The starting design is a helical minibinder of 65 residues, modelled against a glutaredoxin family protein from Paraburkholderia.

Target sequence: MTKAAPLTLYARAWCHLCDDMRAALEPLLAEFGAQVEVFDVDTDPMLEARYNELVPVLVCDGVELCHYHLDEARVRAALATRVAAAS

Starting binder sequence: PEELVRRLRRRYAEEVTSEESLRRIMRRIRRILREELPDASEEELHRMAQRINREFRERLRRLQQ

Computed backbone of the complex, before any changes:
């Protein structure tokens, strides 16, 4: 019944740092069987206003894990905690 | 670096007429910034590009009204 929500990545299509973060995140998602939902901030004025200079921003359960560059340790810890809680 | 940003904004402003053209132009601008400012950090280049994008998006939004 309870399924962990996907991680949220706020990003922009032409953004090099965003591409780098997505690439770094993929093996972690695969390892933990997790999902990410990517939002293009340029399609929503409220997201643009909030995140314009901050993208890429990776969020888990409403808490920012990192921005600009993937913090593998924080992401791994968050994913591991979610798996433990769900079991 | 500010002068380069000003030239890029002026050079490409009239070409931004749709979401598709904006994204294409921003990819080109990102490449130009990296080539012209090889000593700038990735974060500095990122912020410069984001400012240009905001201005172009504001322009595009006005054209679509």
């Amino acid at each position: 019944m309870t399924k962990a929500a996907p991680l949220t990545l706020y990003a922009r299509a032409w953004c090099h740092l965003c591409d780098d973060m997505r690439a770094a995140l993929e093996p972690l998602l695969a390892e933990f069987g997790a999902q990410v939902e990517v939002f293009d901030v340029d399609t929503d004025p409220m997201l643009e206003a909030r995140y314009n200079e901050l993208v890429p921003v990776l969020v888990c359960d409403g808490v920012e894990l990192c921005h600009y560059h993937l913090d593998e340790a924080r992401v791994r810890a968050a994913l591991a905690t979610r798996v433990a809680a769900a079991s | 670096p500010e002068e380069l940003v000003r030239r890029l904004r002026r050079r490409y402003a009239e070409e931004v007429t749709s979401e598709e053209s904006l994204r294409r132009i921003m990819r080109r601008i990102r490449r130009i910034l990296r080539e012209e400012l090889p000593d700038a950090s990735e974060e500095e280049l990122h912020r410069m590009a984001q400012r240009i994008n905001r201005e172009f998006r504001e322009r595009l939004r006005r054209l679509q009204q």

The binder sits on the target with its second and third helices. Its Met26, Arg27, Ala49 and Asn53 surround the target's Trp14, a loop residue whose backbone is hydrogen-bonded to binder Arg30. On the third helix, His46 rests against target Leu17 and Tyr68, Gln50 hydrogen-bonds to target Arg12, and Arg57 pairs with target Asp42. All structures and binding effects described here come from computation, not from measurement.

Each step mutates the running best, initially the starting design, and is compared with it. Residues belong to the binder unless labelled as the target's.

## Step 1: R23H+R27W

Both positions lie on the second helix, where Arg23 forms a salt bridge with target Asp40 and Arg27 lies against target Trp14. R23H+R27W is expected to weaken binding.

The variant cannot be placed reliably on the target, so its contacts are unknown. A lost charge pair or crowding by the bulky indole could be responsible. The starting design remains the running best.

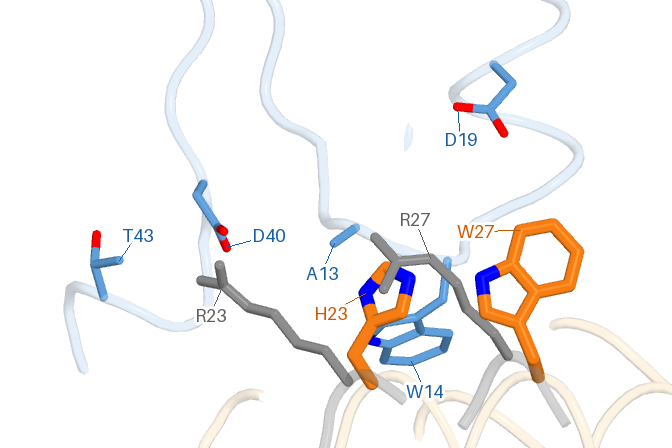
The R23H+R27W site near target Trp14 and Asp40, with old side chains in gray, new ones in orange and target residues in blue. Only one of the repeated predictions is pictured each time, with dashes for its possible hydrogen bonds; a bond that most other predictions lack is treated as absent in the text.

## Step 2: R54T+R57Y

On the third helix, Arg54 grazes target Asn52, while Arg57 engages target Asp42 through a salt bridge, packing and a hydrogen bond to its backbone. The predicted outcome of R54T+R57Y for engagement of the target is a loss.

No dependable binding arrangement emerges, and the pair is dropped. Tyrosine cannot offer aspartate a positive charge, a plausible cost, although R54T may also contribute.

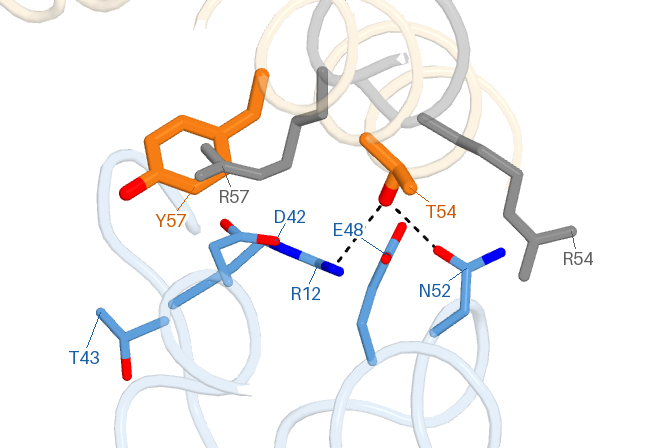
R54T+R57Y, shown with target Asp42, Glu48 and Asn52.

## Step 3: E58R

Glu58, toward the end of the third helix, has no lasting contact with the target. With E58R, the binder is predicted to bind more strongly than the running best.

Arg58 forms a salt bridge with target Glu48, so reversing the charge probably turns a mismatch with this acidic surface into an attraction. The binder also shifts: Glu19, Leu22 and Arg23 now meet target Trp14, Ala49 and Asn53 stop packing against it, and Arg23 releases target Asp40. E58R is carried forward.

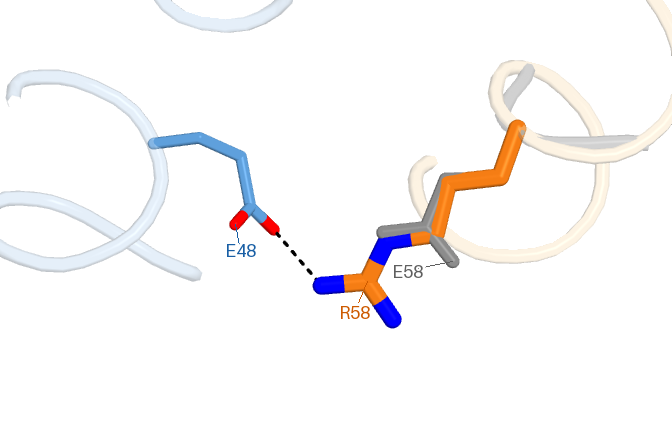
E58R beside target Glu48, with the old binder laid onto the new pose.

## Step 4: R54L+R61E

Arg54 now lies against target Glu48 and Asn52, with a salt bridge to the first and a hydrogen bond to the second. Arg61 hydrogen-bonds to the backbone of target Asp42. Modelling R54L+R61E suggests much poorer binding to the target.

The variant's position is too uncertain for contacts to be read. Leucine cannot make the polar bonds of Arg54, and glutamate brings negative charge to an acidic region, so either could hurt. Neither is kept.

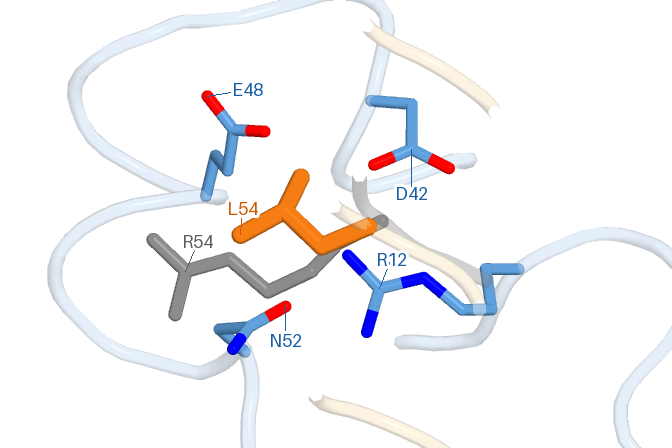
R54L, shown with target Arg12, Asp42, Glu48 and Asn52.

## Step 5: R30V+R47Y

Arg30 on the second helix leans on target His16, and Arg47 on the third leans on target Glu53. Introduced into this binder, R30V+R47Y is a predicted setback for binding.

Val30 packs against target Trp14 instead, and Tyr47 finds no steady partner. The binder moves, regaining the original contacts of Arg23, Ala49 and Asn53 while losing those that Glu19, Leu22 and Arg23 had made with target Trp14. The long arginines may help hold the shifted arrangement, and both stay.

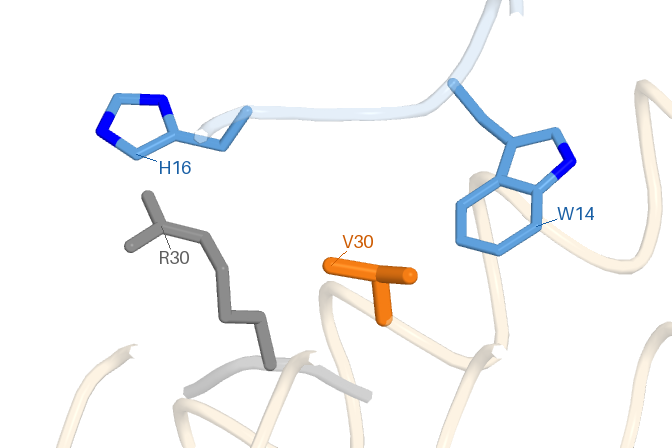
R30V, shown with target Trp14 and His16.

## Step 6: E19I+R61F

Glu19 hydrogen-bonds to target Trp14, and Arg61 to the backbone of target Asp42. E19I+R61F is expected to reduce binding.

The model settles on no trustworthy placement. Neither hydrophobic side chain can form the hydrogen bond it replaces, which may account for the loss. The running best is unchanged.

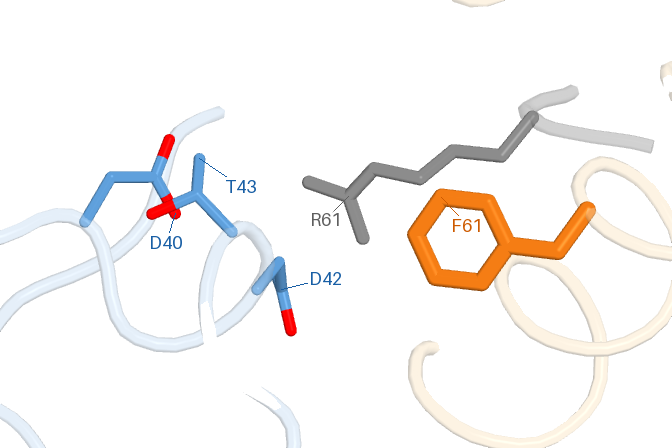
R61F, shown with target Asp40, Asp42 and Thr43.

## Step 7: R54D+R61K

Arg54 holds target Glu48 and Asn52, and Arg61 reaches the target backbone at Asp42. For engagement of the target, the computed outcome of R54D+R61K is a large loss.

Again the placement is unreliable, and the pair is discarded. Lysine preserves the charge at 61, but aspartate at 54 would face the like charge of target Glu48. Both large losses so far replace Arg54, which suggests that it matters without isolating it.

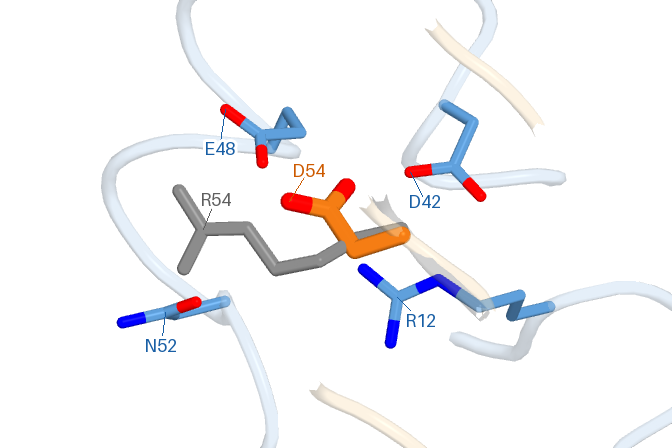
R54D near target Glu48 and Asn52, with the variant laid onto the earlier design's pose.

## Step 8: R47K+R61T

Arg47 rests on target Glu53, while Arg61 bonds to the backbone of target Asp42. The binder carrying R47K+R61T is predicted to bind more weakly than the running best.

Lys47 keeps the contact with target Glu53 and adds one with target Tyr68, whereas Thr61 loses steady contact altogether. The short threonine is therefore the likelier cause, though it is not tested alone. Both arginines are retained.

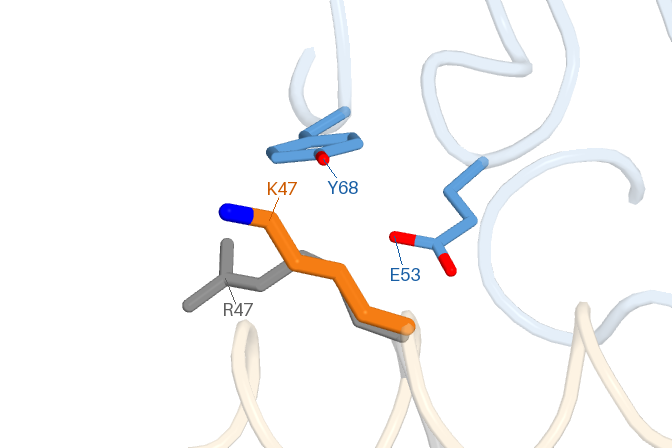
R47K, shown with target Glu53 and Tyr68.

## Step 9: R23G

Since the shift in step 3, Arg23 has packed against target Trp14. Modelling R23G suggests much better binding to the target.

Gly23 only brushes the tryptophan, and Arg57 loses salt bridges to target Asp40 and Asp42, so the contacts do not explain the gain. Glycine usually costs a helix some stability, but removing the side chain may give the indole room to settle against the second helix. R23G joins E58R in the running best.

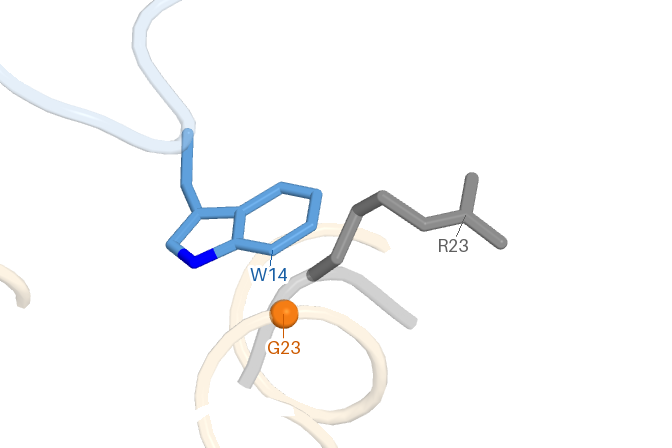
R23G beside target Trp14.

## Step 10: Q50N+R58K

Gln50 hydrogen-bonds to target Arg12 and packs against target Cys15 and Glu53, while Arg58 pairs with target Glu48. In this binder, Q50N+R58K is predicted to be a major setback for binding.

No convincing arrangement is found, and neither mutation is kept. Both preserve the general chemistry but shorten the side chain, so reach may matter at one or both positions.

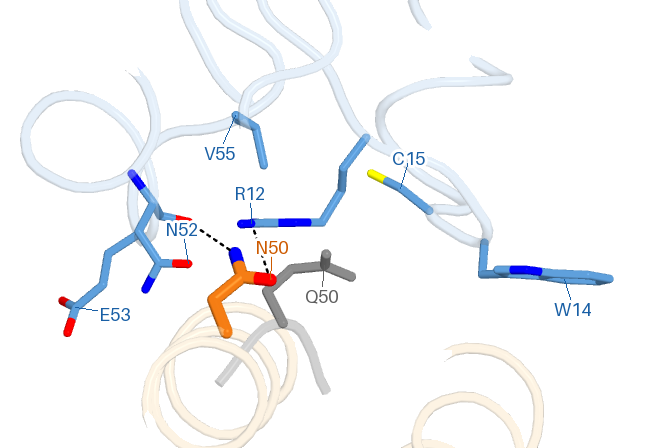
Q50N, shown with target Arg12, Cys15, Glu53 and Val55.

## Step 11: G23I+R61H

Gly23 is in faint contact with target Trp14. Arg61 now has a salt bridge to target Glu48 as well as its bond to the backbone of target Asp42. G23I+R61H is expected to weaken binding greatly.

Ile23 meets target Ala13, and His61 has no stable partner. Glu19 and Leu22 leave target Trp14 and Arg47 leaves target Glu53, while Arg27 and Arg30 take up contacts with the tryptophan's loop. The branched isoleucine may disturb the fit there, compounding the loss of the Arg61 bonds. The pair is rejected.

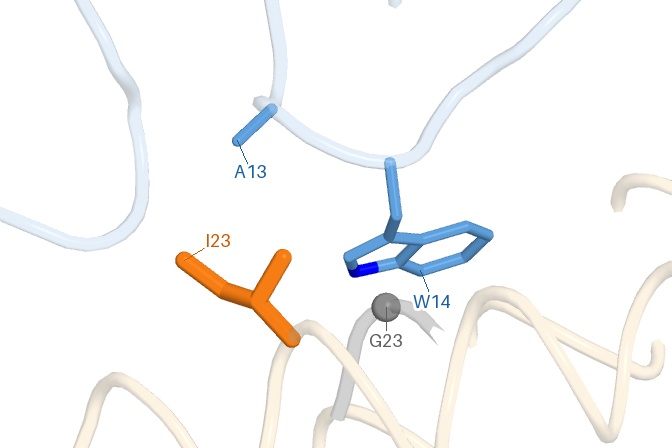
G23I, shown with target Ala13 and Trp14.

## Step 12: R51S+N53Q

Arg51 forms a salt bridge with target Glu53. The binder's Asn53 packs against target Arg12 and hydrogen-bonds to the target backbone at Ala13 and Trp14. The predicted outcome of R51S+N53Q for engagement of the target is essentially no change.

Ser51 still touches target Glu53, and Gln53 keeps the contacts with target Arg12 and Ala13. Elsewhere, Arg30 gains a bond to the backbone of target Trp14, some packing is lost, and Arg54 approaches the like charge of target Arg12. Gains and losses may cancel, and the running best stays.

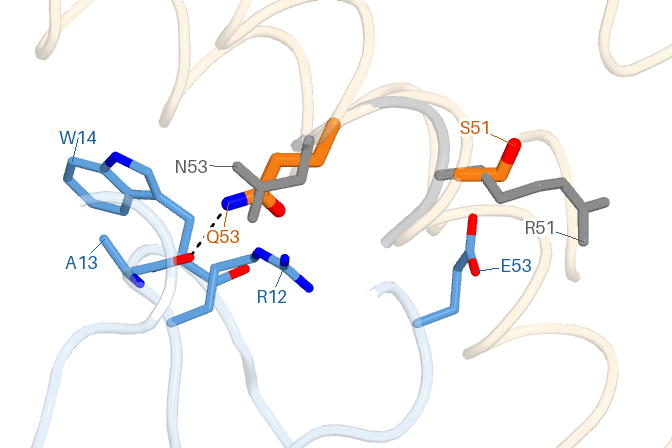
R51S+N53Q, shown with target Arg12, Ala13, Trp14 and Glu53.

## Step 13: Q50M+N53I

Gln50 and Asn53 both meet target Arg12. Gln50 also packs against target Cys15 and Glu53, and Asn53 bonds to the backbone of target Ala13 and Trp14. With Q50M+N53I, the binder is expected to bind more strongly than the running best.

Met50 packs against target Arg12, Cys15 and Val55, with a backbone hydrogen bond to target Asn52, and Ile53 lies against target Arg12 and Trp14. Arg57 recovers its salt bridge to target Asp42, while Arg54 loses its own to target Glu48. Nonpolar side chains probably suit this patch because they cover its hydrophobic surface without burying polar groups. Both mutations are carried forward and share the credit.

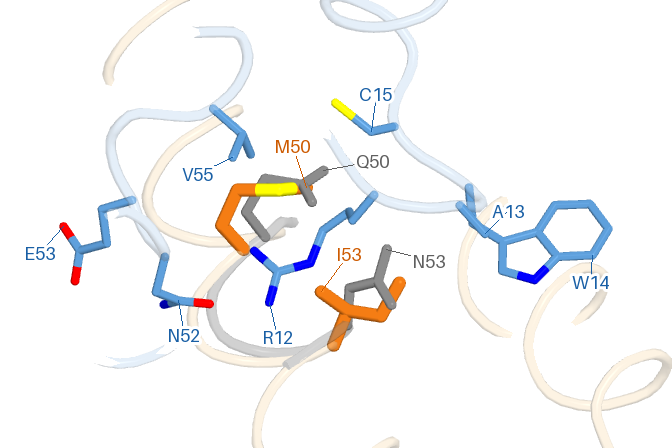
Q50M+N53I, shown with target Arg12, Trp14, Cys15 and Val55.

## Step 14: M50Q+R58E

Met50 sits against target Arg12, Cys15 and Val55, and Arg58 pairs with target Glu48. M50Q+R58E restores the starting residues, and modelling suggests poorer binding to the target.

Gln50 regains its hydrogen bond to target Arg12 and packs against target Glu53 and Val55, while Glu58 makes no lasting contact. Losing the salt bridge could suffice, given step 3, so the separate worth of methionine remains open. Met50 and Arg58 stay.

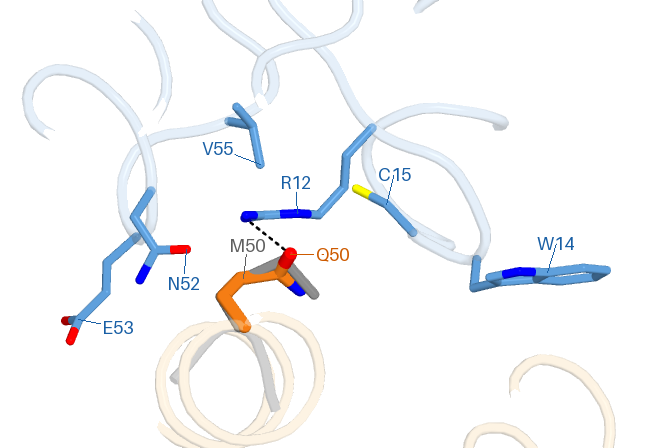
M50Q, shown with target Arg12, Cys15, Glu53 and Val55.

## Step 15: P1S+E42V

Pro1, at the binder's amino terminus, has no steady contact with the target. Glu42, early in the third helix, skims target His16, Leu17 and His69. Introduced into this binder, P1S+E42V is a predicted improvement for binding.

Ser1 likewise has no partner, and Val42 only lightly touches target Leu17 and His69, so the contacts offer little explanation. Removing a charge beside the leucine might help, but the two effects cannot be separated. Both mutations enter the running best.

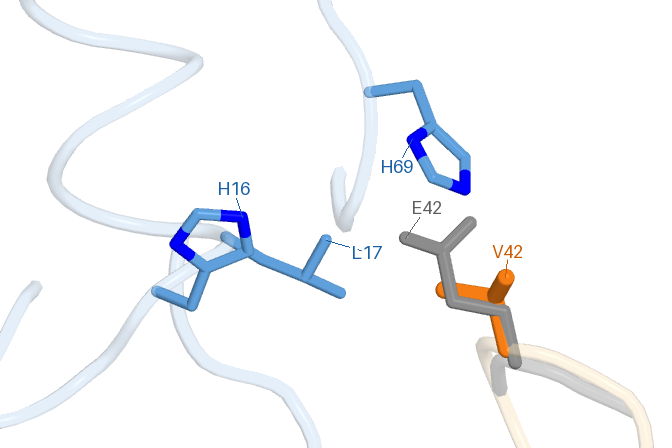
E42V, shown with target His16, Leu17 and His69.

## Step 16: G23A

Gly23 makes only glancing contact with target Trp14. G23A is expected to weaken binding.

Ala23 packs against the tryptophan, and alanine normally favors a helix, yet glycine is preferred and stays. Together with the results for arginine and isoleucine, this suggests that the indole needs the space and that even a methyl group intrudes.

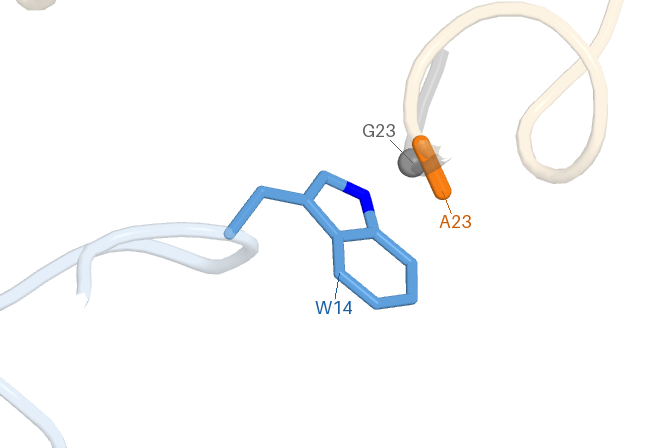
G23A beside target Trp14.

## Step 17: R57G

Arg57 packs against target Asp42 and forms a salt bridge with it. The computed outcome of R57G for engagement of the target is a large loss.

Gly57 has no steady contact. Arg61 also loses its bond to the backbone of target Asp42, and Glu19 its packing against target Trp14. Arg57 appears to anchor this end of the helix, and glycine may additionally loosen the helix itself. The arginine is kept.

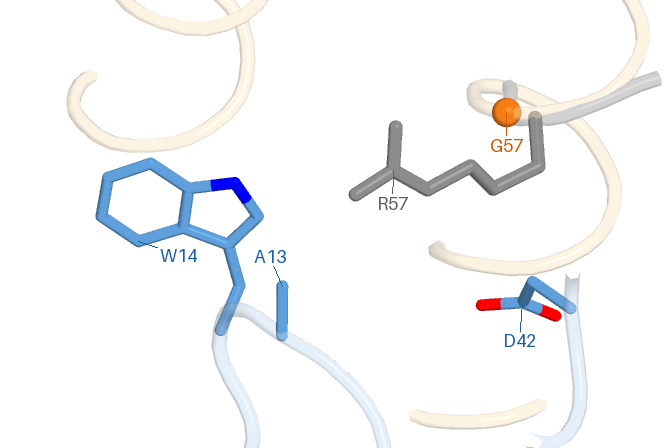
R57G, shown with target Ala13, Trp14 and Asp42.

## The final design

The best design overall comes from step 15 and carries P1S+R23G+E42V+Q50M+N53I+E58R. It is predicted to bind far better than the starting design, and its interface is modelled with confidence.

Final binder sequence: SEELVRRLRRRYAEEVTSEESLGRIMRRIRRILREELPDASVEELHRMAMRIIREFRRRLRRLQQ

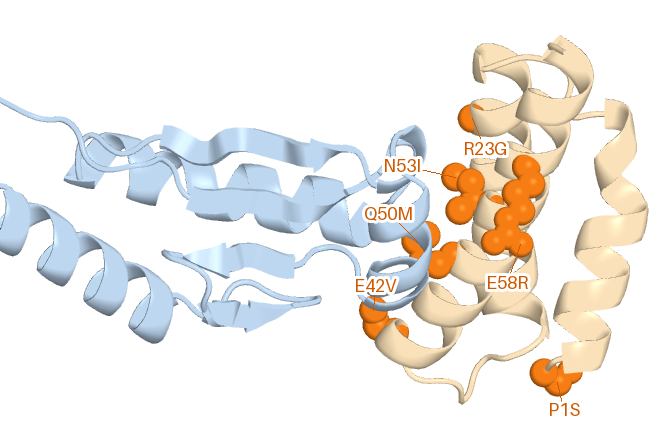
The whole final complex, with the target in pale blue, the binder in pale orange and side chains that differ from the start as orange spheres.

## What this target wants

The predictions favor a binder that surrounds target Trp14 without crowding it. Glu19 supplies a hydrogen bond, Leu22 and Ile53 supply packing, Arg30 bonds to the backbone, and position 23 does best as glycine. Next to this, Met50 and Ile53 are favored as a nonpolar pair over target Arg12, Trp14, Cys15 and Val55.

Toward the start of the third helix, Glu43, His46 and Arg47 meet target Tyr68, with His46 also holding target Leu17 and the backbone of target Val55. Glu43 and His46 are never varied, so their importance is inferred from contacts alone. Arg51 pairs with target Glu53 but appears more replaceable.

At the other end, the acidic patch of target Asp42 and Glu48 favors long, positively charged side chains. Arg57 and Arg58 have the support of single mutations, and Arg54 and Arg61 that of paired ones. The predictions argue against short, acidic or hydrophobic replacements in this arginine cluster, and against filling the space at position 23.